# A helical minibinder against replication protein P

Let's begin with our starting design, a 75-residue helical minibinder, and how it sits on its target, replication protein P from Gammaproteobacteria.

Target sequence: MQNRDGEALSRMSGYEHQYTNNDNVVNMSAERLVDALFKQLKQLFPAAVVTNLKTPEQEVAAKQQWIAAFAEGGIRTREQVSAGMRHARASDSPFWPSPGQFIKWCKD

Starting design: SEEENNMAIAFELFGVEEAFKIFAEDLGYKDAQEFAKDPEAYRKFREEVKKVLSEDELRELDEFVREQIEEAEAQ

Every structure and binding outcome here is a computed prediction, and none has been measured.

The binder's first helix lies across the target, with Ile9 and Leu13 against a hydrophobic patch formed by target Leu33, Ala36, Leu37 and Val81. Its second helix meets target Val26, Met28 and Arg32. On the other flank, binder Glu12 and Glu57 form salt bridges with target Arg78.

We make each candidate from the best design so far, which we call the template, and compare it with that template.

## 1. Asn6Ser

With Asn6Ser, the binder is predicted to grip the target far less well. In the template, this first-helix asparagine hydrogen-bonds to the backbone of target Met28 and rests against target Leu33. Serine is also polar, but may be too short to do either job. The candidate has no reliable placement on the target, and we keep Asn6.

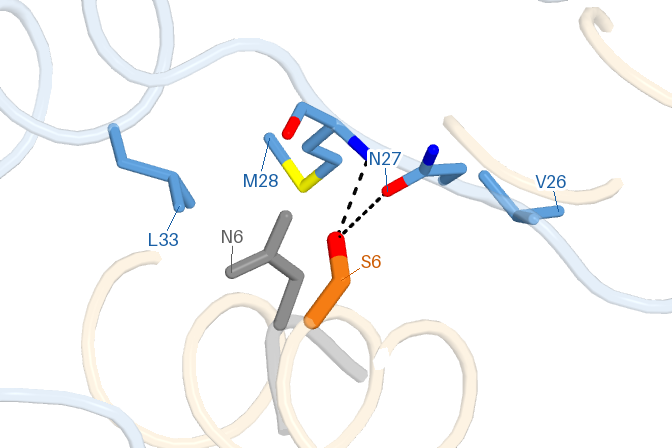
Asn6Ser near target Asn27, Met28 and Leu33, with the old side chain in gray, the new one in orange and target residues in blue. The close-ups each come from a single predicted structure, whose polar contacts are dashed; a bond that most other predictions lack is treated as absent in the text.

## 2. Ile22Val

As for Ile22Val, the binder ends up with better predicted binding. Valine touches target Met28 and Arg32 from the second helix, just as isoleucine did. Nearby, binder Glu25 gains a salt bridge to that arginine and binder Asp26 settles against it, while binder Glu3 loses target Val25. Removing a methyl group may let the helix's acids approach Arg32 more comfortably. This becomes our template.

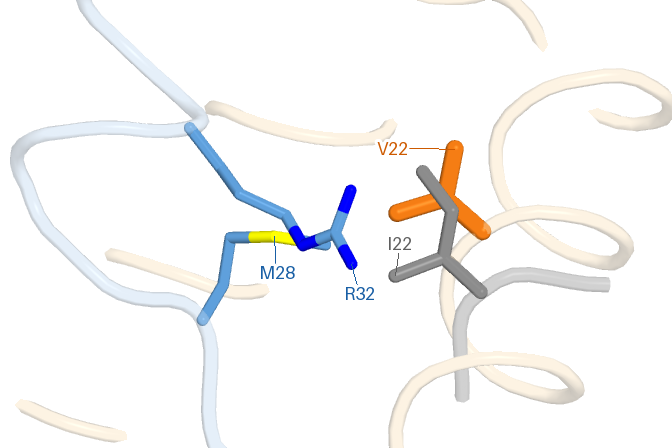
Ile22Val beside target Met28 and Arg32.

## 3. Leu13Lys/Asp26Glu

The complex with Leu13Lys/Asp26Glu is predicted to hold together far less tightly than the template's. Binder Leu13 normally nestles among target Ala36, Leu37 and Val81, and binder Asp26 pairs with target Arg32. The candidate finds no convincing pose. Glutamate preserves the acid, whereas lysine brings a charge into a hydrophobic patch, so lysine is the likelier culprit, though this pair cannot prove it. We take neither forward.

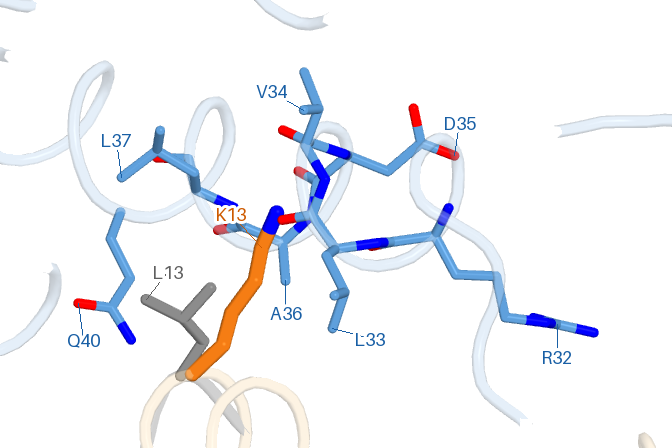
Leu13Lys near target Leu33, Ala36, Leu37 and Gln40, with the variant laid onto the template's pose.

## 4. Glu57Arg

Glu57Arg, compared with the template, is predicted to reduce affinity sharply. The glutamate reaches from the binder's fifth helix to form a salt bridge with target Arg78. Reversing its charge presumably turns attraction into repulsion, and no dependable complex emerges. Glu57 stays.

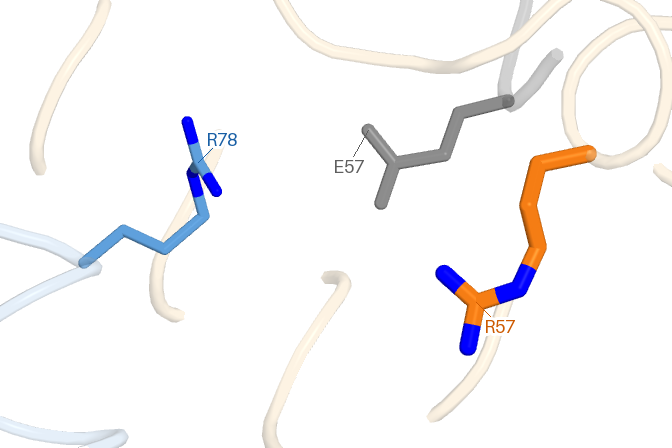
Glu57Arg with target Arg78.

## 5. Met7Trp/Ile9Lys

With Met7Trp/Ile9Lys, the modelled grip is far weaker. Both positions lie in the binder's first helix, where Met7 touches target Val26 and Ile9 fits among target Leu33, Thr77, Arg78 and Val81. With the pair, the binder's position becomes uncertain. Lysine would put a positive charge on a largely nonpolar surface beside an arginine, and tryptophan adds bulk. Either could be responsible, and we drop both.

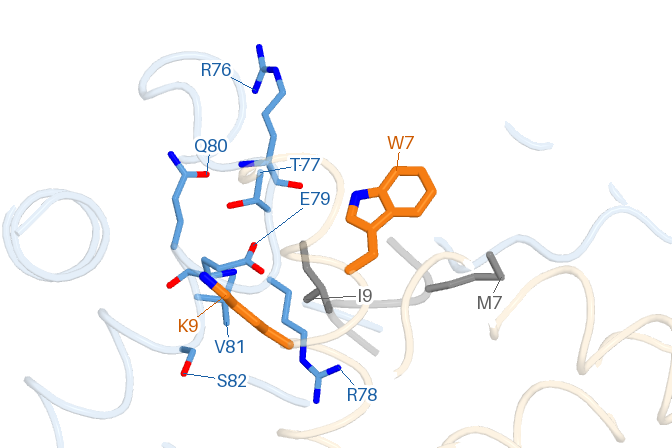
Ile9Lys, from Met7Trp/Ile9Lys, near target Thr77, Arg78 and Val81, with the variant laid onto the template's pose.

## 6. Glu3Leu

As for Glu3Leu, the binder is expected to bind about as well as before. Near the start of the first helix, glutamate only grazes target Val26 and Asn27, and leucine makes firmer contact with Asn27. A hydrophobic group probably earns little against a polar residue at the rim. The template stands.

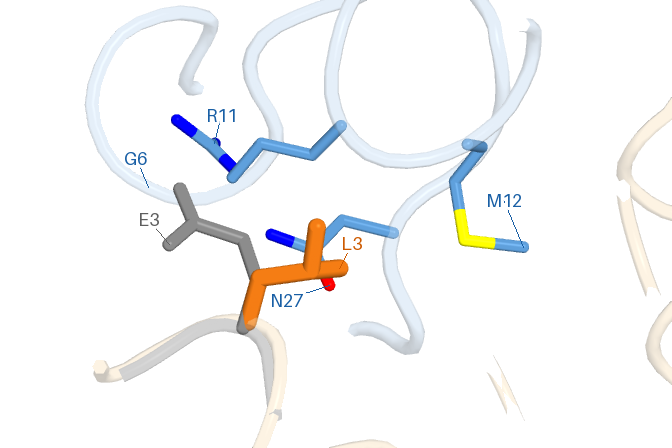
Glu3Leu near target Arg11, Met12 and Asn27, with the template binder laid onto the new pose.

## 7. Asp26Trp

The Asp26Trp complex is computed to be far less tight than the template's. Tryptophan spreads over target Asn27, Ser29 and Arg32, but cannot make aspartate's salt bridge to the arginine. The binder shifts, and its Leu13 loses a backbone hydrogen bond to target Gln40. Broader contact apparently cannot repay the lost charge pair and the disturbed fit, so we reject it.

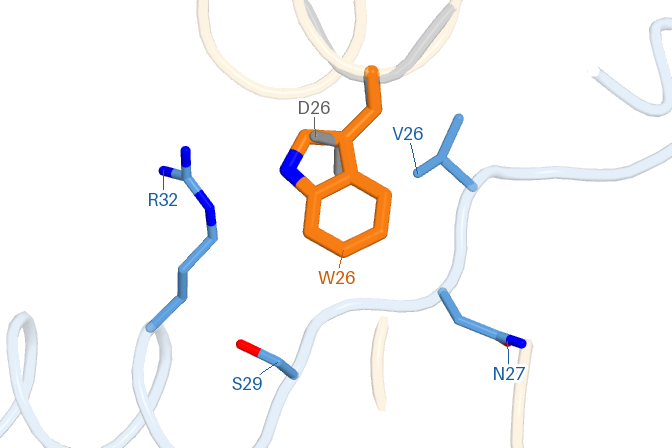
Asp26Trp near target Asn27, Ser29 and Arg32, with the template binder laid onto the new pose.

## 8. Ile9Leu/Glu57Asp

Ile9Leu/Glu57Asp, set against the template, is predicted to cut affinity severely. Both mutations look conservative, yet the candidate has no trustworthy pose. Leucine branches differently from isoleucine and may fit poorly between target Leu33, Thr77 and Val81. Aspartate is shorter than glutamate and may fall short of target Arg78. We cannot separate these explanations, and we keep both original residues.

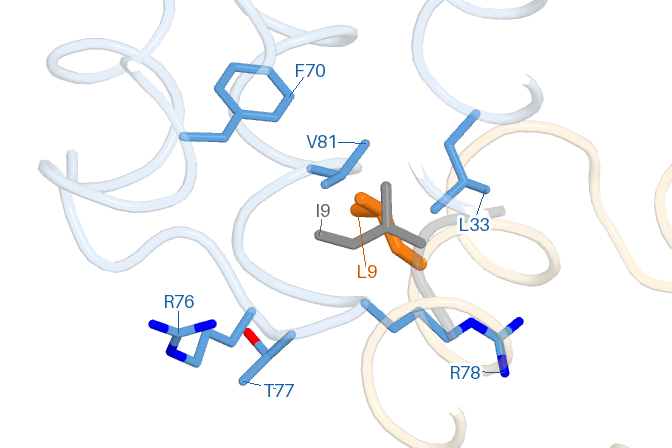
Ile9Leu among target Leu33, Thr77, Arg78 and Val81.

## 9. Asp26Glu/Val49Ala

With Asp26Glu/Val49Ala, the binder is predicted to grip better. Binder Glu26 keeps aspartate's contact and salt bridge with target Arg32. Position 49, in the fourth helix, has no lasting target contact as either valine or alanine. Binder Val52 regains a backbone hydrogen bond to target Arg78 that the starting design had, while binder Asn6 loses its bond to target Met28.

A longer acid or a subtle repacking of the binder could explain the gain, so both mutations enter the template without individual credit. Glu26 is evidently tolerated, which strengthens our suspicion of Leu13Lys in candidate 3.

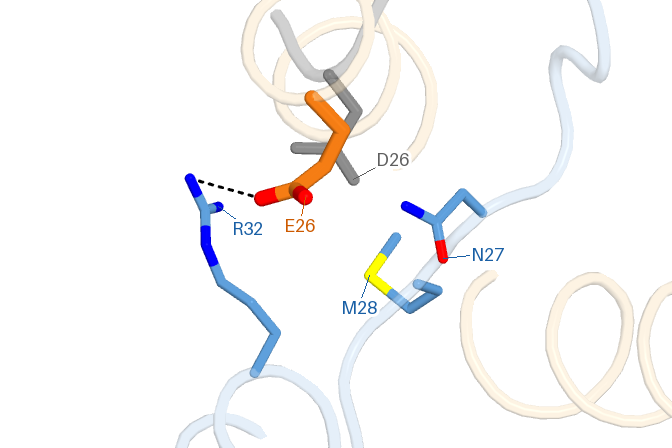
Asp26Glu near target Asn27, Met28 and Arg32.

## 10. Ala8Gly

As for Ala8Gly, predicted binding ends up about the same. Alanine leans on target Arg78, which glycine hardly reaches, and the pose moves. Binder Asn5 trades target Arg76 and Thr77 for target Val26, binder Asn6 gains contact and a backbone hydrogen bond with target Asn27, and binder Leu13 loses target Ala36. The gains and losses seem to cancel, and we keep alanine.

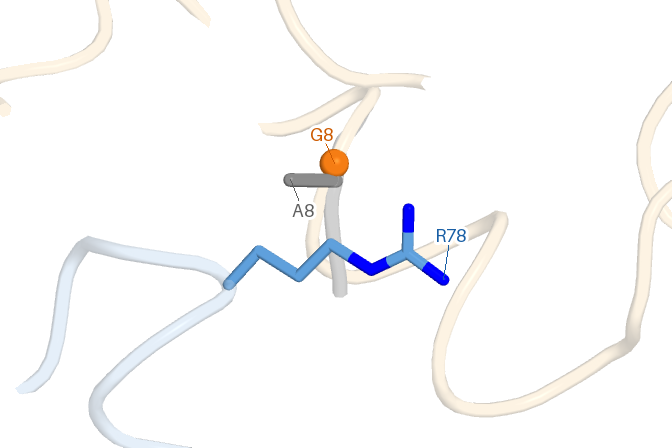
Ala8Gly beside target Arg78, with the template binder laid onto the new pose.

## 11. Leu27Met

The Leu27Met complex is predicted to be about as tight as the template's. This second-helix side chain switches from target Val25 to target Val26, while binder Glu48 loses its contact with Val26. One hydrophobic residue seems to serve as well as the other along this loop. Leucine remains.

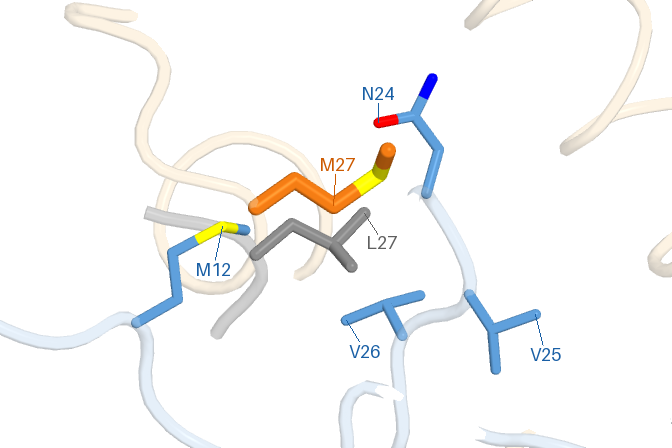
Leu27Met beside target Asn24, Val25 and Val26.

## 12. Val52Asp

Val52Asp, compared with the template, is predicted to lower affinity. An acid near target Arg78 sounds attractive, but this fourth-helix residue bonds to it through the backbone, and aspartate adds no salt bridge. Elsewhere, binder Asn6 recovers its bond to target Met28, and binder Leu13 and Leu27 gain contacts, while binder Asn5 and Glu48 lose some. These exchanges don't clearly explain the decline, and we keep valine.

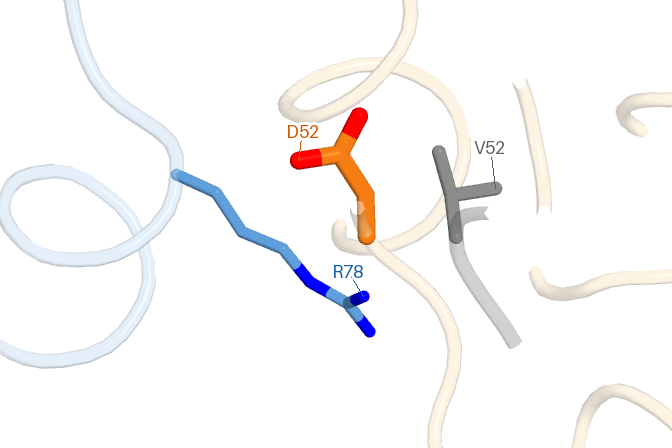
Val52Asp with target Arg78.

## 13. Met7Ile/Val22Ile

With Met7Ile/Val22Ile, we get a far weaker predicted grip. In the template, binder Met7 touches target Val26, and binder Val22 touches target Met28 and Arg32. The candidate settles into no clear pose. Restoring Ile22 undoes an earlier gain, but the starting design docked with that residue, so the branched isoleucine at position 7 may contribute too. Neither is kept.

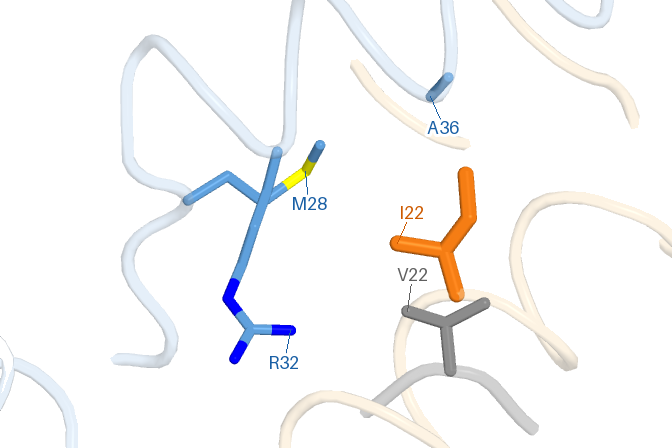
Val22Ile near target Met28, Arg32 and Ala36.

## 14. Glu12Gln

As for Glu12Gln, the binder ends up with far worse predicted binding. Glutamate, on the first helix, makes a salt bridge with target Arg78 and a hydrogen bond with target Ser82. Glutamine still touches and hydrogen-bonds to the arginine, but the salt bridge and the serine contacts disappear. The two side chains are nearly the same shape, so we can infer that the charge matters. Glu12 stays.

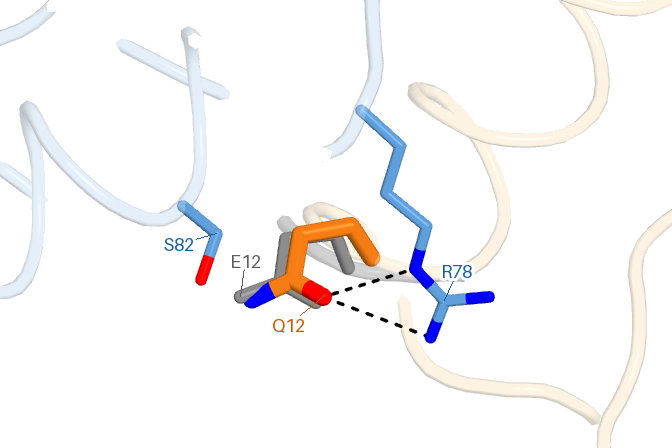
Glu12Gln beside target Arg78 and Ser82.

## 15. Glu48Phe

The Glu48Phe complex is expected to be less tight than the template's. Glutamate reaches from the fourth helix to lie against target Val26, whereas phenylalanine merely brushes target Asn24. Binder Leu27 also loses target Val25, although binder Leu13 gains target Leu33. The ring seems to find no useful seat on this loop, and we leave it behind.

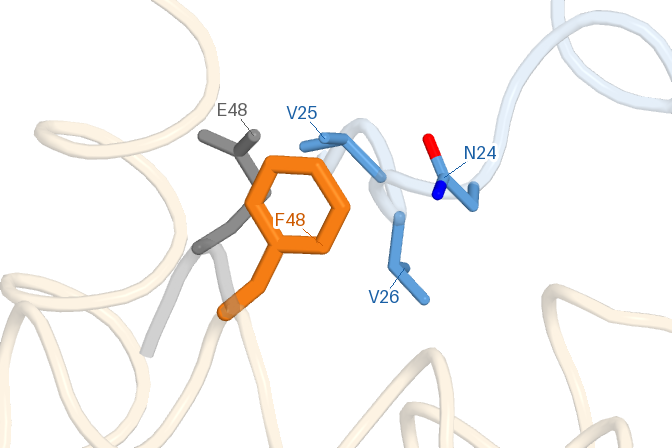
Glu48Phe near target Asn24, Val25 and Val26.

## 16. Phe14Met

Phe14Met, compared with the template, is predicted to enhance affinity. Phenylalanine, on the first helix, contacts target Ala36. Methionine keeps that contact and reaches target Met28 too, and binder Asn6 recovers its hydrogen bond to the Met28 backbone. A flexible hydrophobic chain probably follows this surface better than a rigid ring. We adopt it as the template.

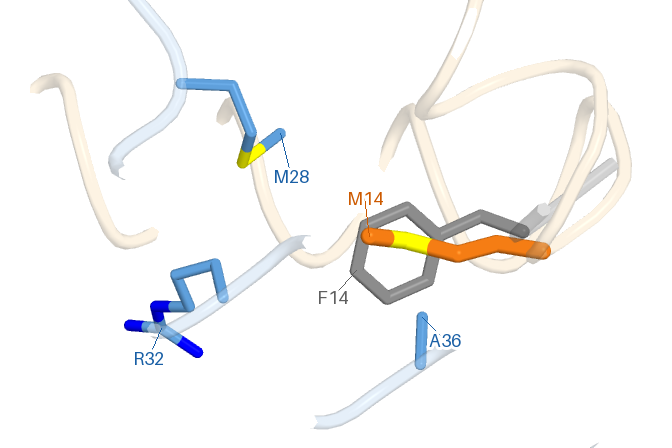
Phe14Met near target Met28, Arg32 and Ala36.

## 17. Met7Phe

With Met7Phe, the binder is modelled to grip less well. In the current template, Met7 has no persistent contact with the target. Phenylalanine gains one with target Val26, but neighboring binder Asn6 loses its bond to target Met28. That may be a poor trade, though candidate 9 improved while losing the same bond, so it may not be the whole explanation. We keep methionine.

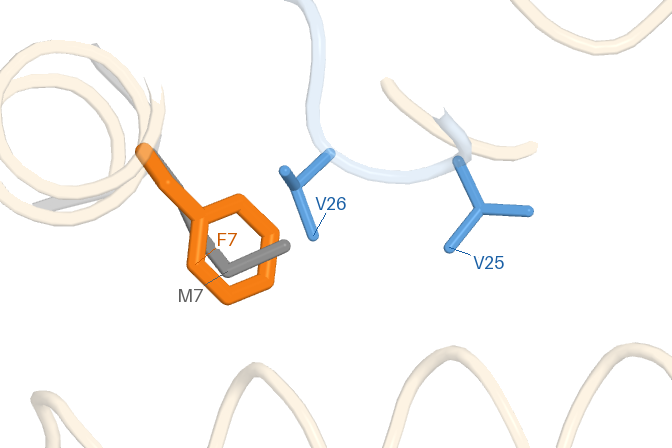
Met7Phe beside target Val25 and Val26.

## 18. Asn5Gly/Glu12Arg

As for Asn5Gly/Glu12Arg, predicted binding ends up far worse, and no credible pose is found. Glycine removes the side chain that rests on target Arg76 and Thr77, and may loosen the first helix. Arginine puts a positive charge where glutamate paired with target Arg78. Given Glu12Gln, losing that acid could be enough, but the glycine's share is unknown. We keep neither.

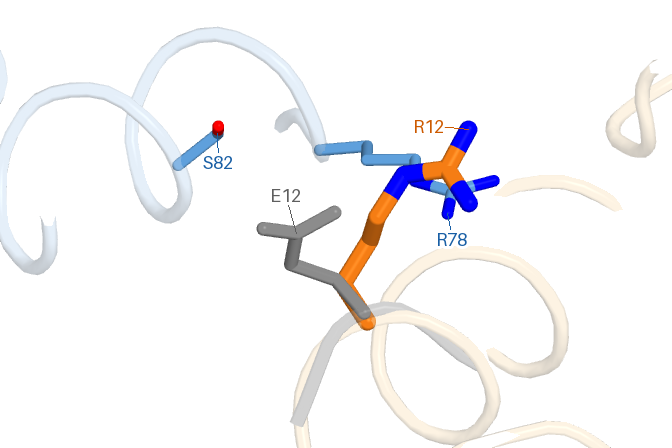
Glu12Arg near target Arg78 and Ser82, with the variant laid onto the template's pose.

## What this target wants

Our best design is candidate 16, which carries Phe14Met/Ile22Val/Asp26Glu/Val49Ala. It is predicted to bind far better than the starting design, and its modelled interface is well defined.

Final design: SEEENNMAIAFELMGVEEAFKVFAEELGYKDAQEFAKDPEAYRKFREEAKKVLSEDELRELDEFVREQIEEAEAQ

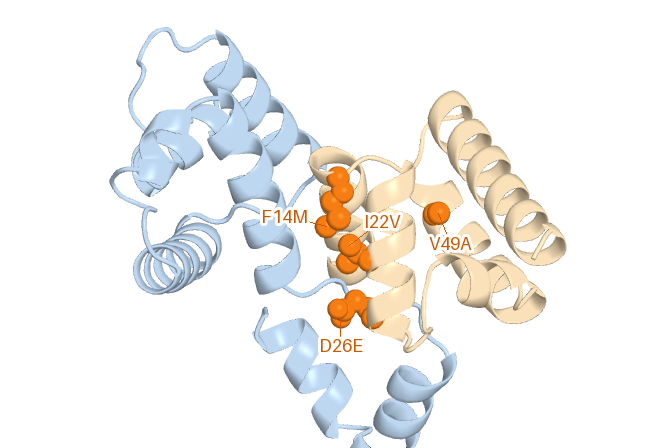
The final complex, with the target in pale blue, the binder in pale orange and the side chains that differ from the start as orange spheres.

The predictions favor a hydrophobic center with acids on both flanks. Binder Ile9 and Leu13 cover the patch around target Leu33, Leu37 and Val81, though we only mutated them alongside other positions. Beside them, flexible Met14 and compact Val22 suit the surface around target Met28.

On one flank, binder Glu12 and Glu57 pair with target Arg78, supported by a backbone hydrogen bond from binder Val52. On the other, binder Glu25 and Glu26 pair with target Arg32. Binder position 6 favors asparagine, which reaches target Asn27 and the Met28 backbone, over the shorter serine. Positions 3, 8 and 27 tolerate the substitutions we tried, without gain.

The predictions argue against neutralizing or reversing the acids that face Arg78, against aspartate at binder position 52, and probably against lysine in the hydrophobic center. They also disfavor aromatic rings at binder positions 7, 26 and 48. On this target, they favor side chains that fit closely and preserve the charge pairs over those that simply add bulk.